# Fitting a nanobody to an acidic loop

A glutamate is hard to cover with another protein, because its carboxylate gives up water and needs hydrogen bonds in return. This site combined such acidic side chains with glycine, alanine and proline, which offered only small surfaces for packing. It belonged to a reverse transcriptase zinc-binding domain-containing protein from Amphibalanus amphitrite.

Target: MVDARTTAFHPHPAPTPGHNDLSRWEACTLSQLRTGASPLTRDVVHRLGLAADATCPACGEPDSAAHLLTECPAYEAARRRRWGLDPSLGDVLGGPATLVVDYIRAVGRVDPPIDPPVPPSP

Starting nanobody: QVQLVESGGGLVQAGGSLRLSCAASGFTDDNYNMHWYRQAPGKEREWVAAIRYHGGRTHYADSVKGRFTISRDNAKNTVYLQMNSLKPEDTAVYYCNVRYYDDDRPRYSYWGQGTQVTVSS

Predicted structure:
């Protein structure tokens, strides 16, 4: 059911972080978001060949760390509750790490947005 | 010059339906997404739905999933928002928004003037 790539990102960090300390997954994810290398964003998994395009699964716009954290219109209410209106990427990533992790969980972006296998072409 | 014109708003009773239209003109290519937003008096603007020109993939805010359907008619260069099972909280000015892309990132955002939807209980 769950493959090794999905397992590496899914069962360890997602169910446990109701606690105050950052898990290893959470710390790695934040580092990857800061560098634009997080597999939670569709641009990254597309570059890895695991998705047909680099569009956000929630809103259809180009997906990136900047999109996920500051631009996606589907997540605007969740951002507003945490950072107010129009936070910069620097404000988000330079602020409390636990707030970013809480946001990612609240909007459900805890798994790499990989496409299922593509059916054979006719 | 890009121009977006919304229409189809009006007054409707709760449980009713409306279909909004956004007629677009002035585009020179197809590399854009069309969005619907709405804004109720005294509230922040809220994203409602999106449709990609290529492939026609659709996306919806959770608050409207299952009730609203976005679609497009490429021959008329028009995007529609079919709104069913309307509730008083759907009352707002609805705006059409186009996000036009250059090569590898968005460059332009265009807005219509809006159309009023009022849902009475």
């Amino acid at each position: 059911m769950v493959d090794a790539r999905t397992t590496a990102f899914h069962p360890h960090p997602a169910p446990t972080p109701g606690h105050n300390d950052l898990s290893r997954w959470e710390a790695c994810t934040l580092s990857q978001l800061r560098t634009g290398a997080s597999p939670l964003t569709r641009d990254v998994v597309h570059r890895l060949g695991l998705a047909a395009d680099a569009t956000c699964p929630a809103c259809g716009e180009p997906d990136s760390a900047a999109h996920l954290l500051t631009e996606c219109p589907a997540y605007e209410a969740a951002r507003r509750r945490r950072w107010g209106l129009d936070p910069s990427l620097g404000d988000v990533l330079g602020g409390p790490a636990t707030l970013v992790v809480d946001y990612i969980r609240a909007v459900g972006r805890v798994d790499p947005p990989i496409d299922p296998p593509v059916p054979p072409s006719p | 010059q890009v121009q977006l014109v919304e229409s189809g708003g009006g007054l409707v009773q709760a449980g009713g339906s409306l279909r909004l239209s956004c007629a677009a003109s002035g585009f020179t290519d197809d590399n854009y997404n069309m969005h619907w937003y709405r804004q109720a008096p005294g509230k922040e603007r809220e994203w409602v739905a999106a449709i990609r020109y290529h492939g026609g993939r659709t996306h919806y805010a959770d608050s409207v999933k299952g009730r609203f359907t976005i679609s497009r008619d490429n021959a008329k260069n028009t995007v529609y928002l079919q709104m069913n099972s309307l509730k008083p909280e759907d009352t707002a000015v609805y705006y059409c928004n186009v996000r036009y892309y250059d090569d590898d990132r968005p460059r332009y955002s265009y807005w219509g003037q809006g159309t009023q939807v009022t849902v009475s209980s």

All structures and binding changes described here were computed predictions rather than measurements. Numbering runs sequentially along each chain, following no antibody scheme.

Initially, binder Asn33 and His35 in CDR1 and Tyr101 in CDR3 hydrogen-bonded to target Glu61. Binder His59 in CDR2 lay along the same target loop, while the binder's framework residues Tyr37 and Trp47 rested on target Pro73. Each variant was made from the best nanobody so far, called the parent.

1. Arginine went in place of Gly55, lysine in place of Tyr100 and threonine in place of Ser109. None of the old residues had a steady partner on the target. As for binding, the variant ended up predicted to do about as well as the parent, which was kept. The new side chains also found no partners, so adding positive charge away from the contact surface apparently offered little.

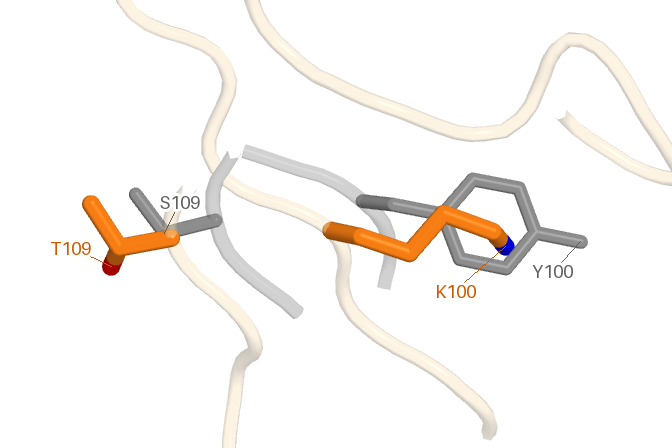
Lysine in place of Tyr100 and threonine in place of Ser109, with old side chains gray and new ones orange; target residues, blue when drawn, are out of range. Here and below, any dashes link polar atoms that lie close in one sampled model; the description keeps to bonds found in a majority of the models.

2. Methionine went in place of Arg107, a CDR3 residue without a lasting target contact. Once this substitution was made, the binder was predicted to bind as before, and the parent stood. Methionine did not engage the target either.

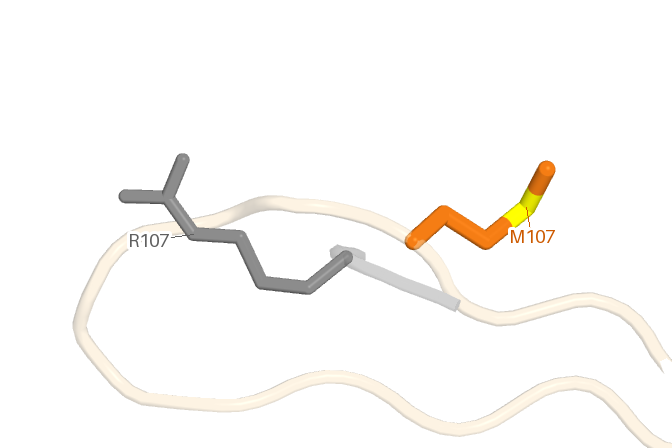
Methionine in place of Arg107, with no target residue close enough to draw.

3. Isoleucine went in place of Arg52, methionine in place of Arg107 and threonine in place of Ser109. Only Arg52 had touched the target consistently, at Thr55. Under this variant, interaction was predicted to be favoured, and it became the parent. Ile52 settled against target Gly60, where the absence of a side chain lets a compact hydrophobic group approach the backbone. As the only new residue in contact, it was the likeliest cause, although it was not tested alone.

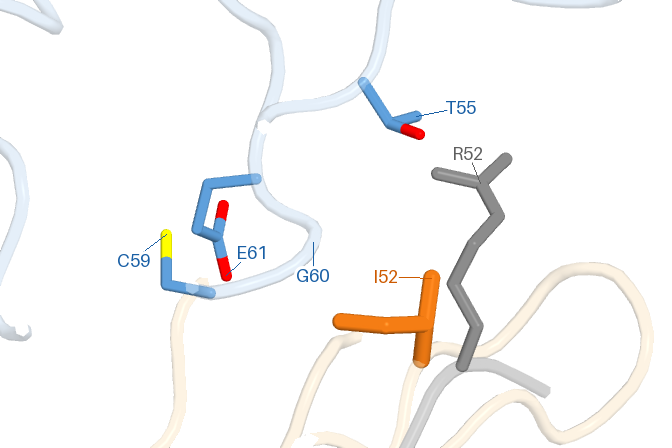
Isoleucine in place of Arg52, near target Thr55, Gly60 and Glu61.

4. Leucine went in place of Ile52, which lay against target Gly60. With leucine, the binder was expected to bind less avidly, so isoleucine stayed. Leucine still reached Gly60, which suggested that shape mattered: isoleucine branches nearer the backbone and may have fitted more snugly.

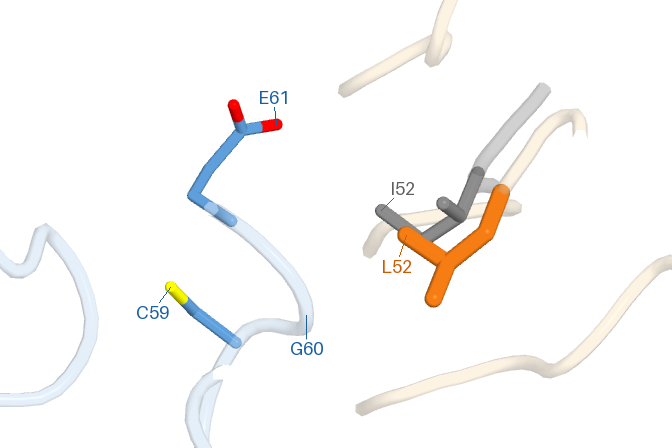
Leucine in place of Ile52, beside target Cys59, Gly60 and Glu61.

5. Proline went in place of His35, serine in place of Arg57 and isoleucine in place of Tyr101. His35 and Tyr101 had hydrogen-bonded to target Glu61, while Arg57 grazed target Asp53 and Thr55. Predicted binding went down sharply, with no reliable docking. Two of the glutamate's partners were gone, and proline may also have distorted the binder's strand.

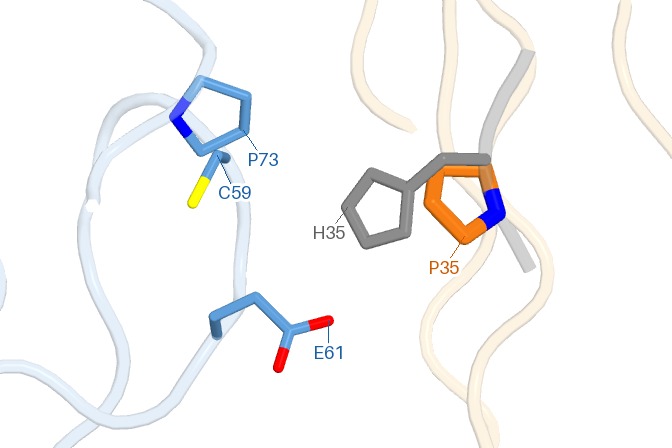
Proline in place of His35, overlaid on the parent's pose near target Cys59, Glu61 and Pro73.

6. Lysine went in place of Tyr100, tyrosine in place of Asp104 and glycine in place of Arg105, all at CDR3 positions lacking steady target contacts. In the prediction, the combination favoured complex formation, and it became the parent. The new residues stayed off the target, but their neighbours gained contacts: Arg99 hydrogen-bonded to the backbone of target Glu71, Met107 leaned on that glutamate, and Tyr101 pressed against target Glu61. The loop may have resettled, though no single substitution could be credited.

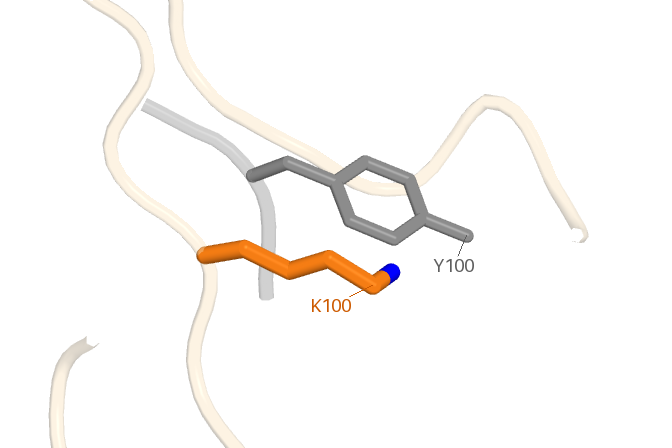
Lysine in place of Tyr100, with no target residue within drawing range.

7. Arginine went in place of Ile52, methionine in place of His59 and arginine in place of Tyr101. Together, the old residues had covered target Ala58 through Pro62. The binder ended up with far worse predicted binding and could not be placed with confidence. Extra positive charge apparently did not make up for disturbing the fit along this loop.

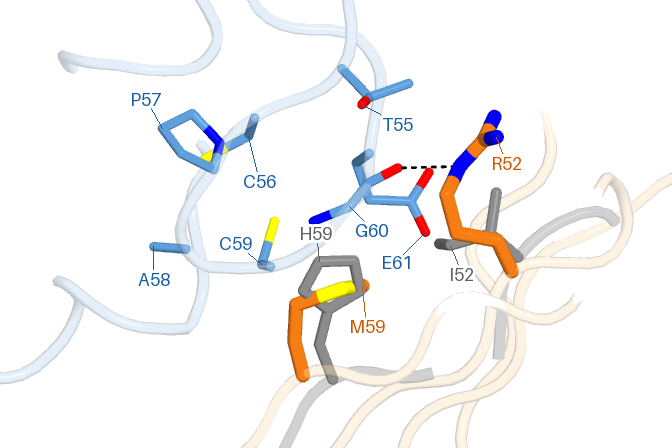
Methionine in place of His59 and arginine in place of Ile52, along target Thr55 through Glu61.

8. Tyrosine went in place of His54, a CDR2 residue with no persistent target contact. Once it was introduced, the modelled binder held the target far more loosely. Tyrosine made no steady contact either, and binder Met107 parted from target Glu71. The contacts did not explain so large an effect.

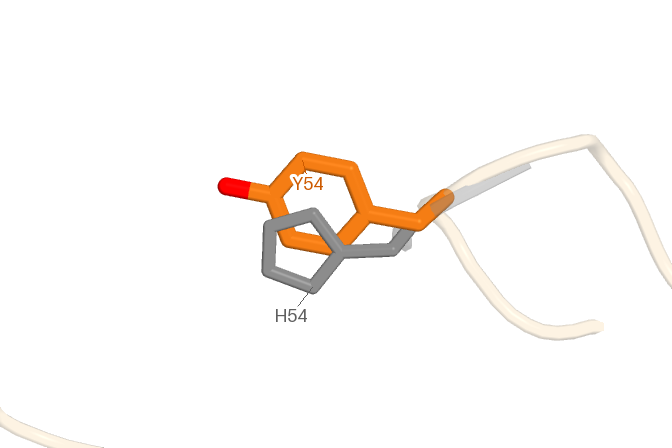
Tyrosine in place of His54, with no target residue near enough to show.

9. Alanine went in place of Met34, which had no regular partner on the target. Under this variant, the computed interaction was disfavoured. Alanine gained no contact, and binder Arg99 and Met107 both lost their hold on target Glu71. This position usually points into a nanobody's core, so a smaller side chain may have weakened support for the loops.

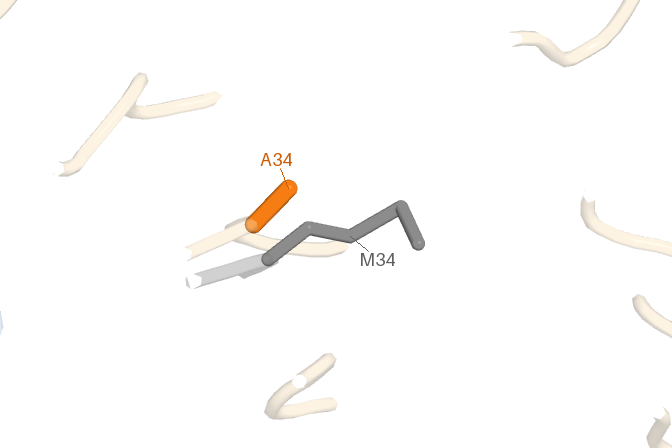
Alanine in place of Met34, with no target residue in range.

10. Lysine went in place of Arg57, tyrosine in place of Arg99 and serine in place of Tyr101. On the target, Arg57 had brushed Thr55, Arg99 had met Glu61, Glu71 and Pro73, and Tyr101 had engaged Glu61 and Pro62. With these substitutions, the binder was expected to bind far less avidly. No dependable arrangement emerged, plausibly because both a positive charge and a long-reaching hydrogen-bond donor had left the acidic patch.

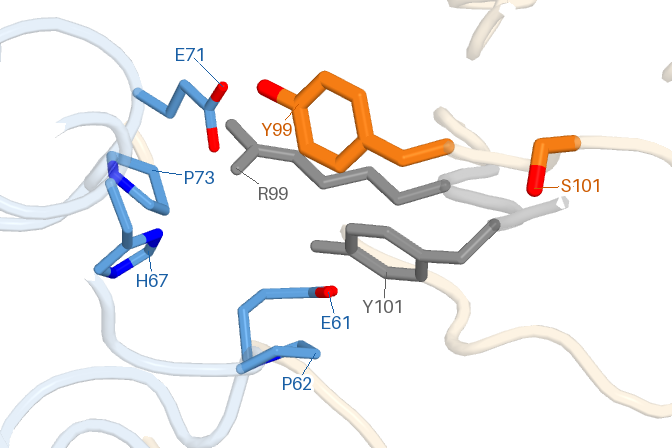
Tyrosine in place of Arg99 and serine in place of Tyr101, overlaid on the parent's pose near target Glu61, Pro62 and Glu71.

11. Isoleucine went in place of His35, which both packed against and hydrogen-bonded to target Glu61. Computed binding fell steeply, leaving the binder's position uncertain. This single substitution exposed the importance of position 35. Isoleucine has no side-chain donor, so it probably left the covered carboxylate short of a partner.

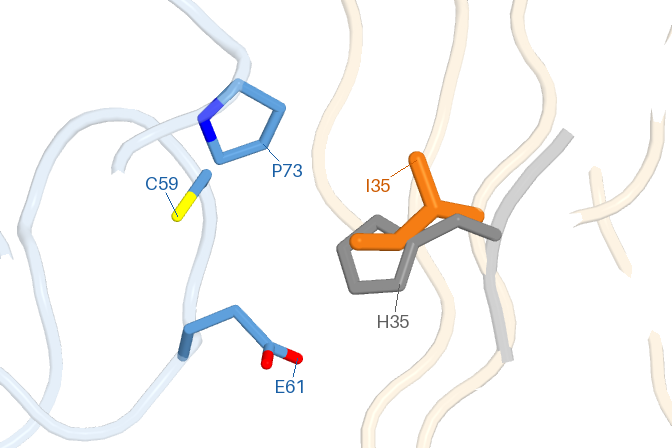
Isoleucine in place of His35, near target Cys59, Glu61 and Pro73.

12. Serine went in place of Asn33, lysine in place of Arg57 and leucine in place of Tyr101. Asn33 and Tyr101 had hydrogen-bonded to target Glu61, while Arg57 skimmed target Thr55. The combination strongly disfavoured the modelled complex, and no convincing docking remained. Serine was perhaps too short to reach the carboxylate, and leucine lacked a hydroxyl, but their effects could not be separated.

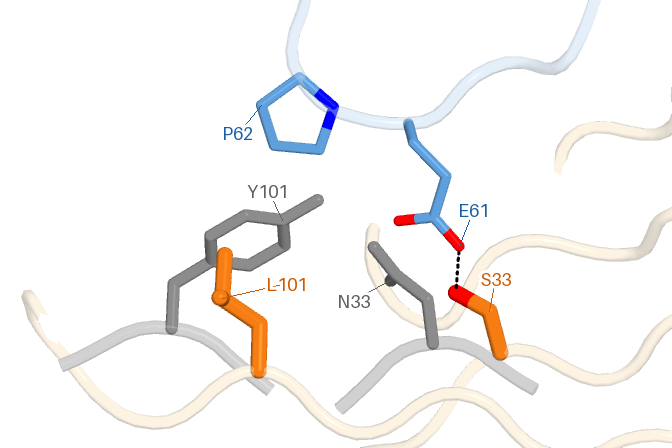
Leucine in place of Tyr101 and serine in place of Asn33, beside target Glu61 and Pro62.

13. Tyrosine went in place of both His35 and Ile52, and glutamate in place of Arg57. The old residues had touched target Glu61, Gly60 and, faintly, Thr55, respectively. As for predicted binding, it ended up far worse, with no trustworthy placement. Two large rings may have crowded the target loop, and the added acid may have been repelled.

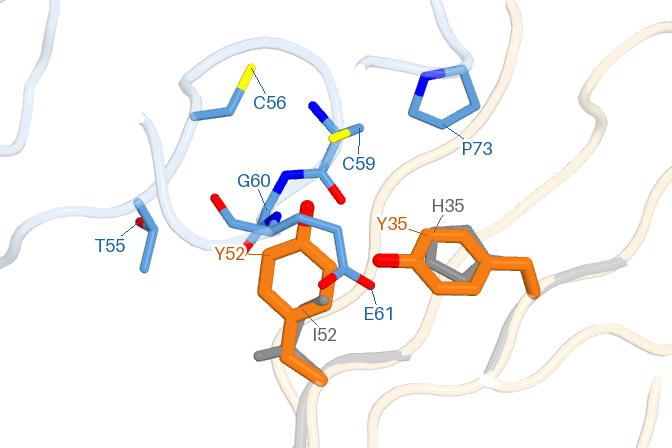
Tyrosine in place of Ile52 and His35, overlaid on the parent's pose near target Gly60, Glu61 and Pro73.

14. Valine went in place of Ala50, glutamine in place of Arg99 and aspartate in place of Tyr101. Ala50 had just reached target Cys59, and the other two had both contacted target Glu61. Once these were installed, the binder was predicted to bind much more loosely, with no well-defined orientation. Removing a positive charge and adding a negative one beside a glutamate was a likely cause.

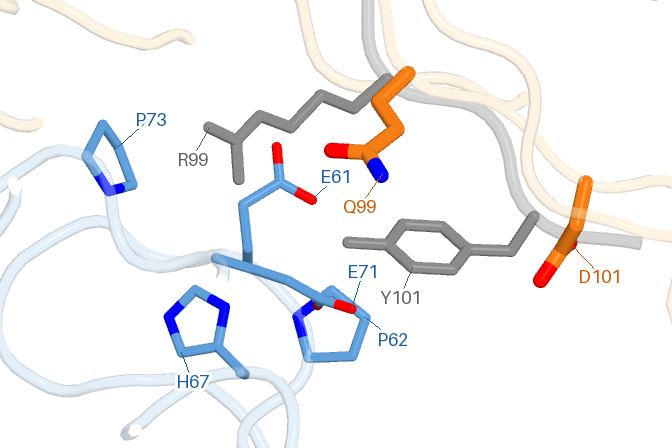
Glutamine in place of Arg99 and aspartate in place of Tyr101, overlaid on the parent's pose near target Glu61, Pro62 and Glu71.

15. Glutamate went in place of Arg99, which lay against target Glu61 and Pro73 and hydrogen-bonded to the backbone of target Glu71. Under this variant, the predicted interaction was heavily disfavoured, and no credible complex formed. Reversing the charge probably both removed the backbone bond and set one acid against two others.

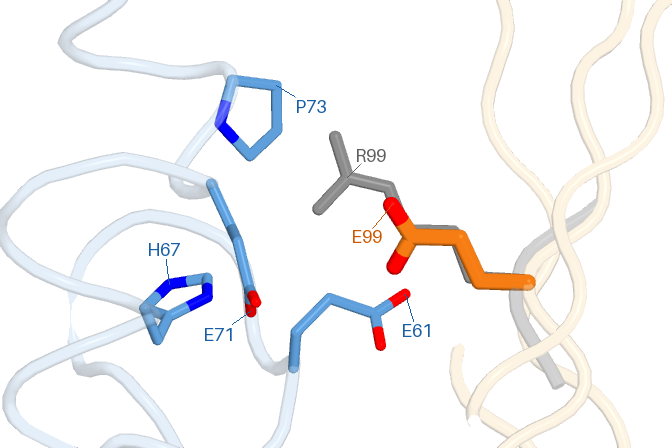
Glutamate in place of Arg99, overlaid on the parent's pose near target Glu61, Glu71 and Pro73.

16. Tyrosine went in place of Ile52, glutamate in place of Arg57 and serine in place of Thr109. Ile52 had rested on target Gly60, Arg57 had grazed target Thr55, and Thr109 had no steady partner. With this set, the binder was expected to bind far less avidly and could not be reliably positioned. His35 was intact, unlike in variant 13, so bulk at position 52, negative charge at 57, or both were the main suspects.

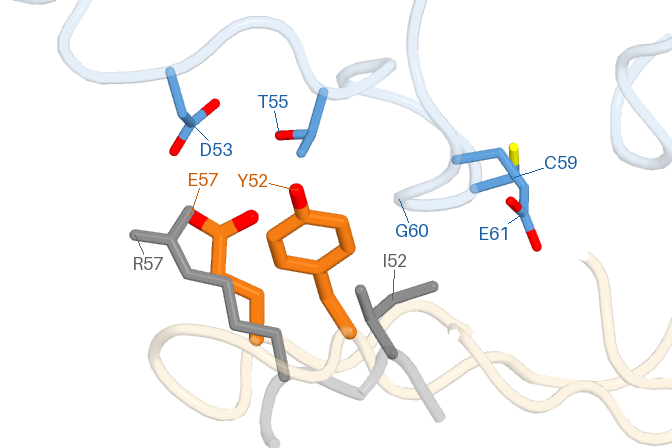
Tyrosine in place of Ile52 and glutamate in place of Arg57, near target Asp53, Thr55 and Gly60.

17. Serine went in place of Ile52, glutamine in place of His59 and methionine in place of Arg99. The first two had covered target Ala58 through Gly60, and Arg99 had spanned target Glu61, Glu71 and Pro73. Predicted binding dropped greatly, and the docking became uncertain. Reduced packing along the loop and the loss of arginine's charge could each have contributed.

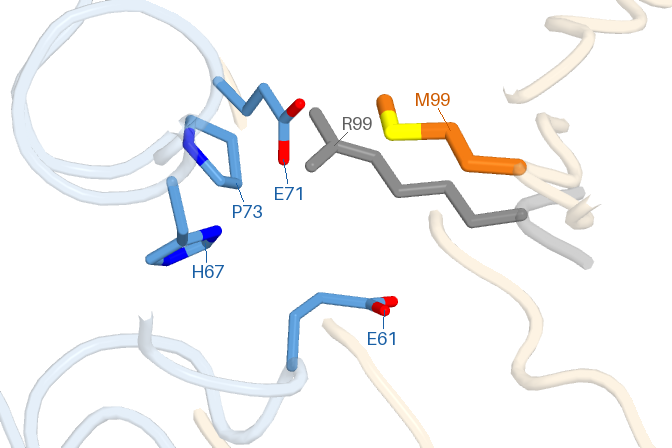
Methionine in place of Arg99, overlaid on the parent's pose near target Glu61, Glu71 and Pro73.

18. Isoleucine went in place of Pro106, a CDR3 residue without a lasting target contact. In the prediction, this favoured complex formation, and the variant became the parent. Isoleucine made no steady contact, and binder Tyr101 lost its packing against target Glu61 while keeping the hydrogen bond. The contacts did not explain the gain, though removing proline's backbone constraint may have eased the loop.

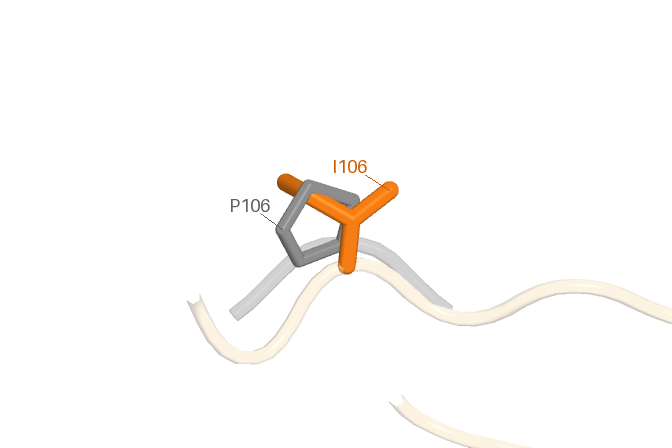
Isoleucine in place of Pro106, with no target residue close enough to draw.

Variant 18 was the best design overall: QVQLVESGGGLVQAGGSLRLSCAASGFTDDNYNMHWYRQAPGKEREWVAAIIYHGGRTHYADSVKGRFTISRDNAKNTVYLQMNSLKPEDTAVYYCNVRKYDDYGIMYTYWGQGTQVTVSS

It carried Ile52, Met107 and Thr109 from variant 3, Lys100, Tyr104 and Gly105 from variant 6, and its own Ile106. It was predicted to bind far better than the starting nanobody, although confidence in the modelled interface was only moderate.

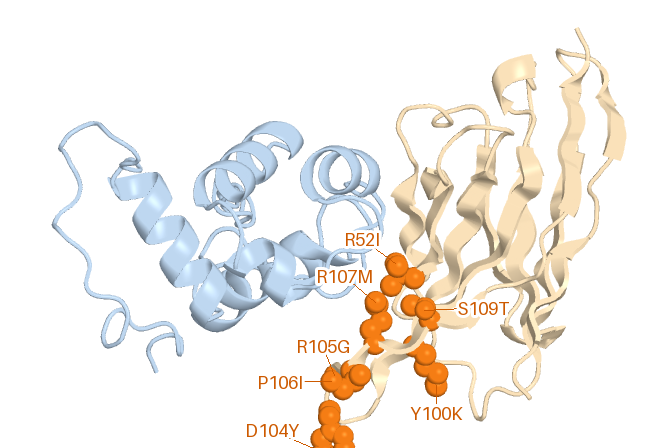
The final complex, with the target pale blue, the binder pale orange and side chains that differ from the start as orange spheres.

The predictions favoured a binder that surrounded target Glu61 with hydrogen-bond donors, here Asn33, His35 and Tyr101, and placed a long positive side chain, Arg99, between target Glu61 and Glu71. Single substitutions supported the roles of His35 and Arg99, whereas Asn33 and Tyr101 were changed only in combinations. Over target Gly60, the compact, branched Ile52 was preferred, even to leucine. The binder's Tyr37, Trp47 and His59 supplied rings against the small residues nearby. In the final model, framework Glu44 also formed a salt bridge with target Arg80, and framework Arg45 did so with target Glu76 and Asp86.

The predictions went against removing donors from around target Glu61, putting an acid at binder position 99, and combining a bulky ring at 52 with an acid at 57. Binder positions outside the contact surface also mattered: Met34 and His54 fared better than their replacements, while some CDR3 changes helped when Arg99 and Tyr101 were left intact.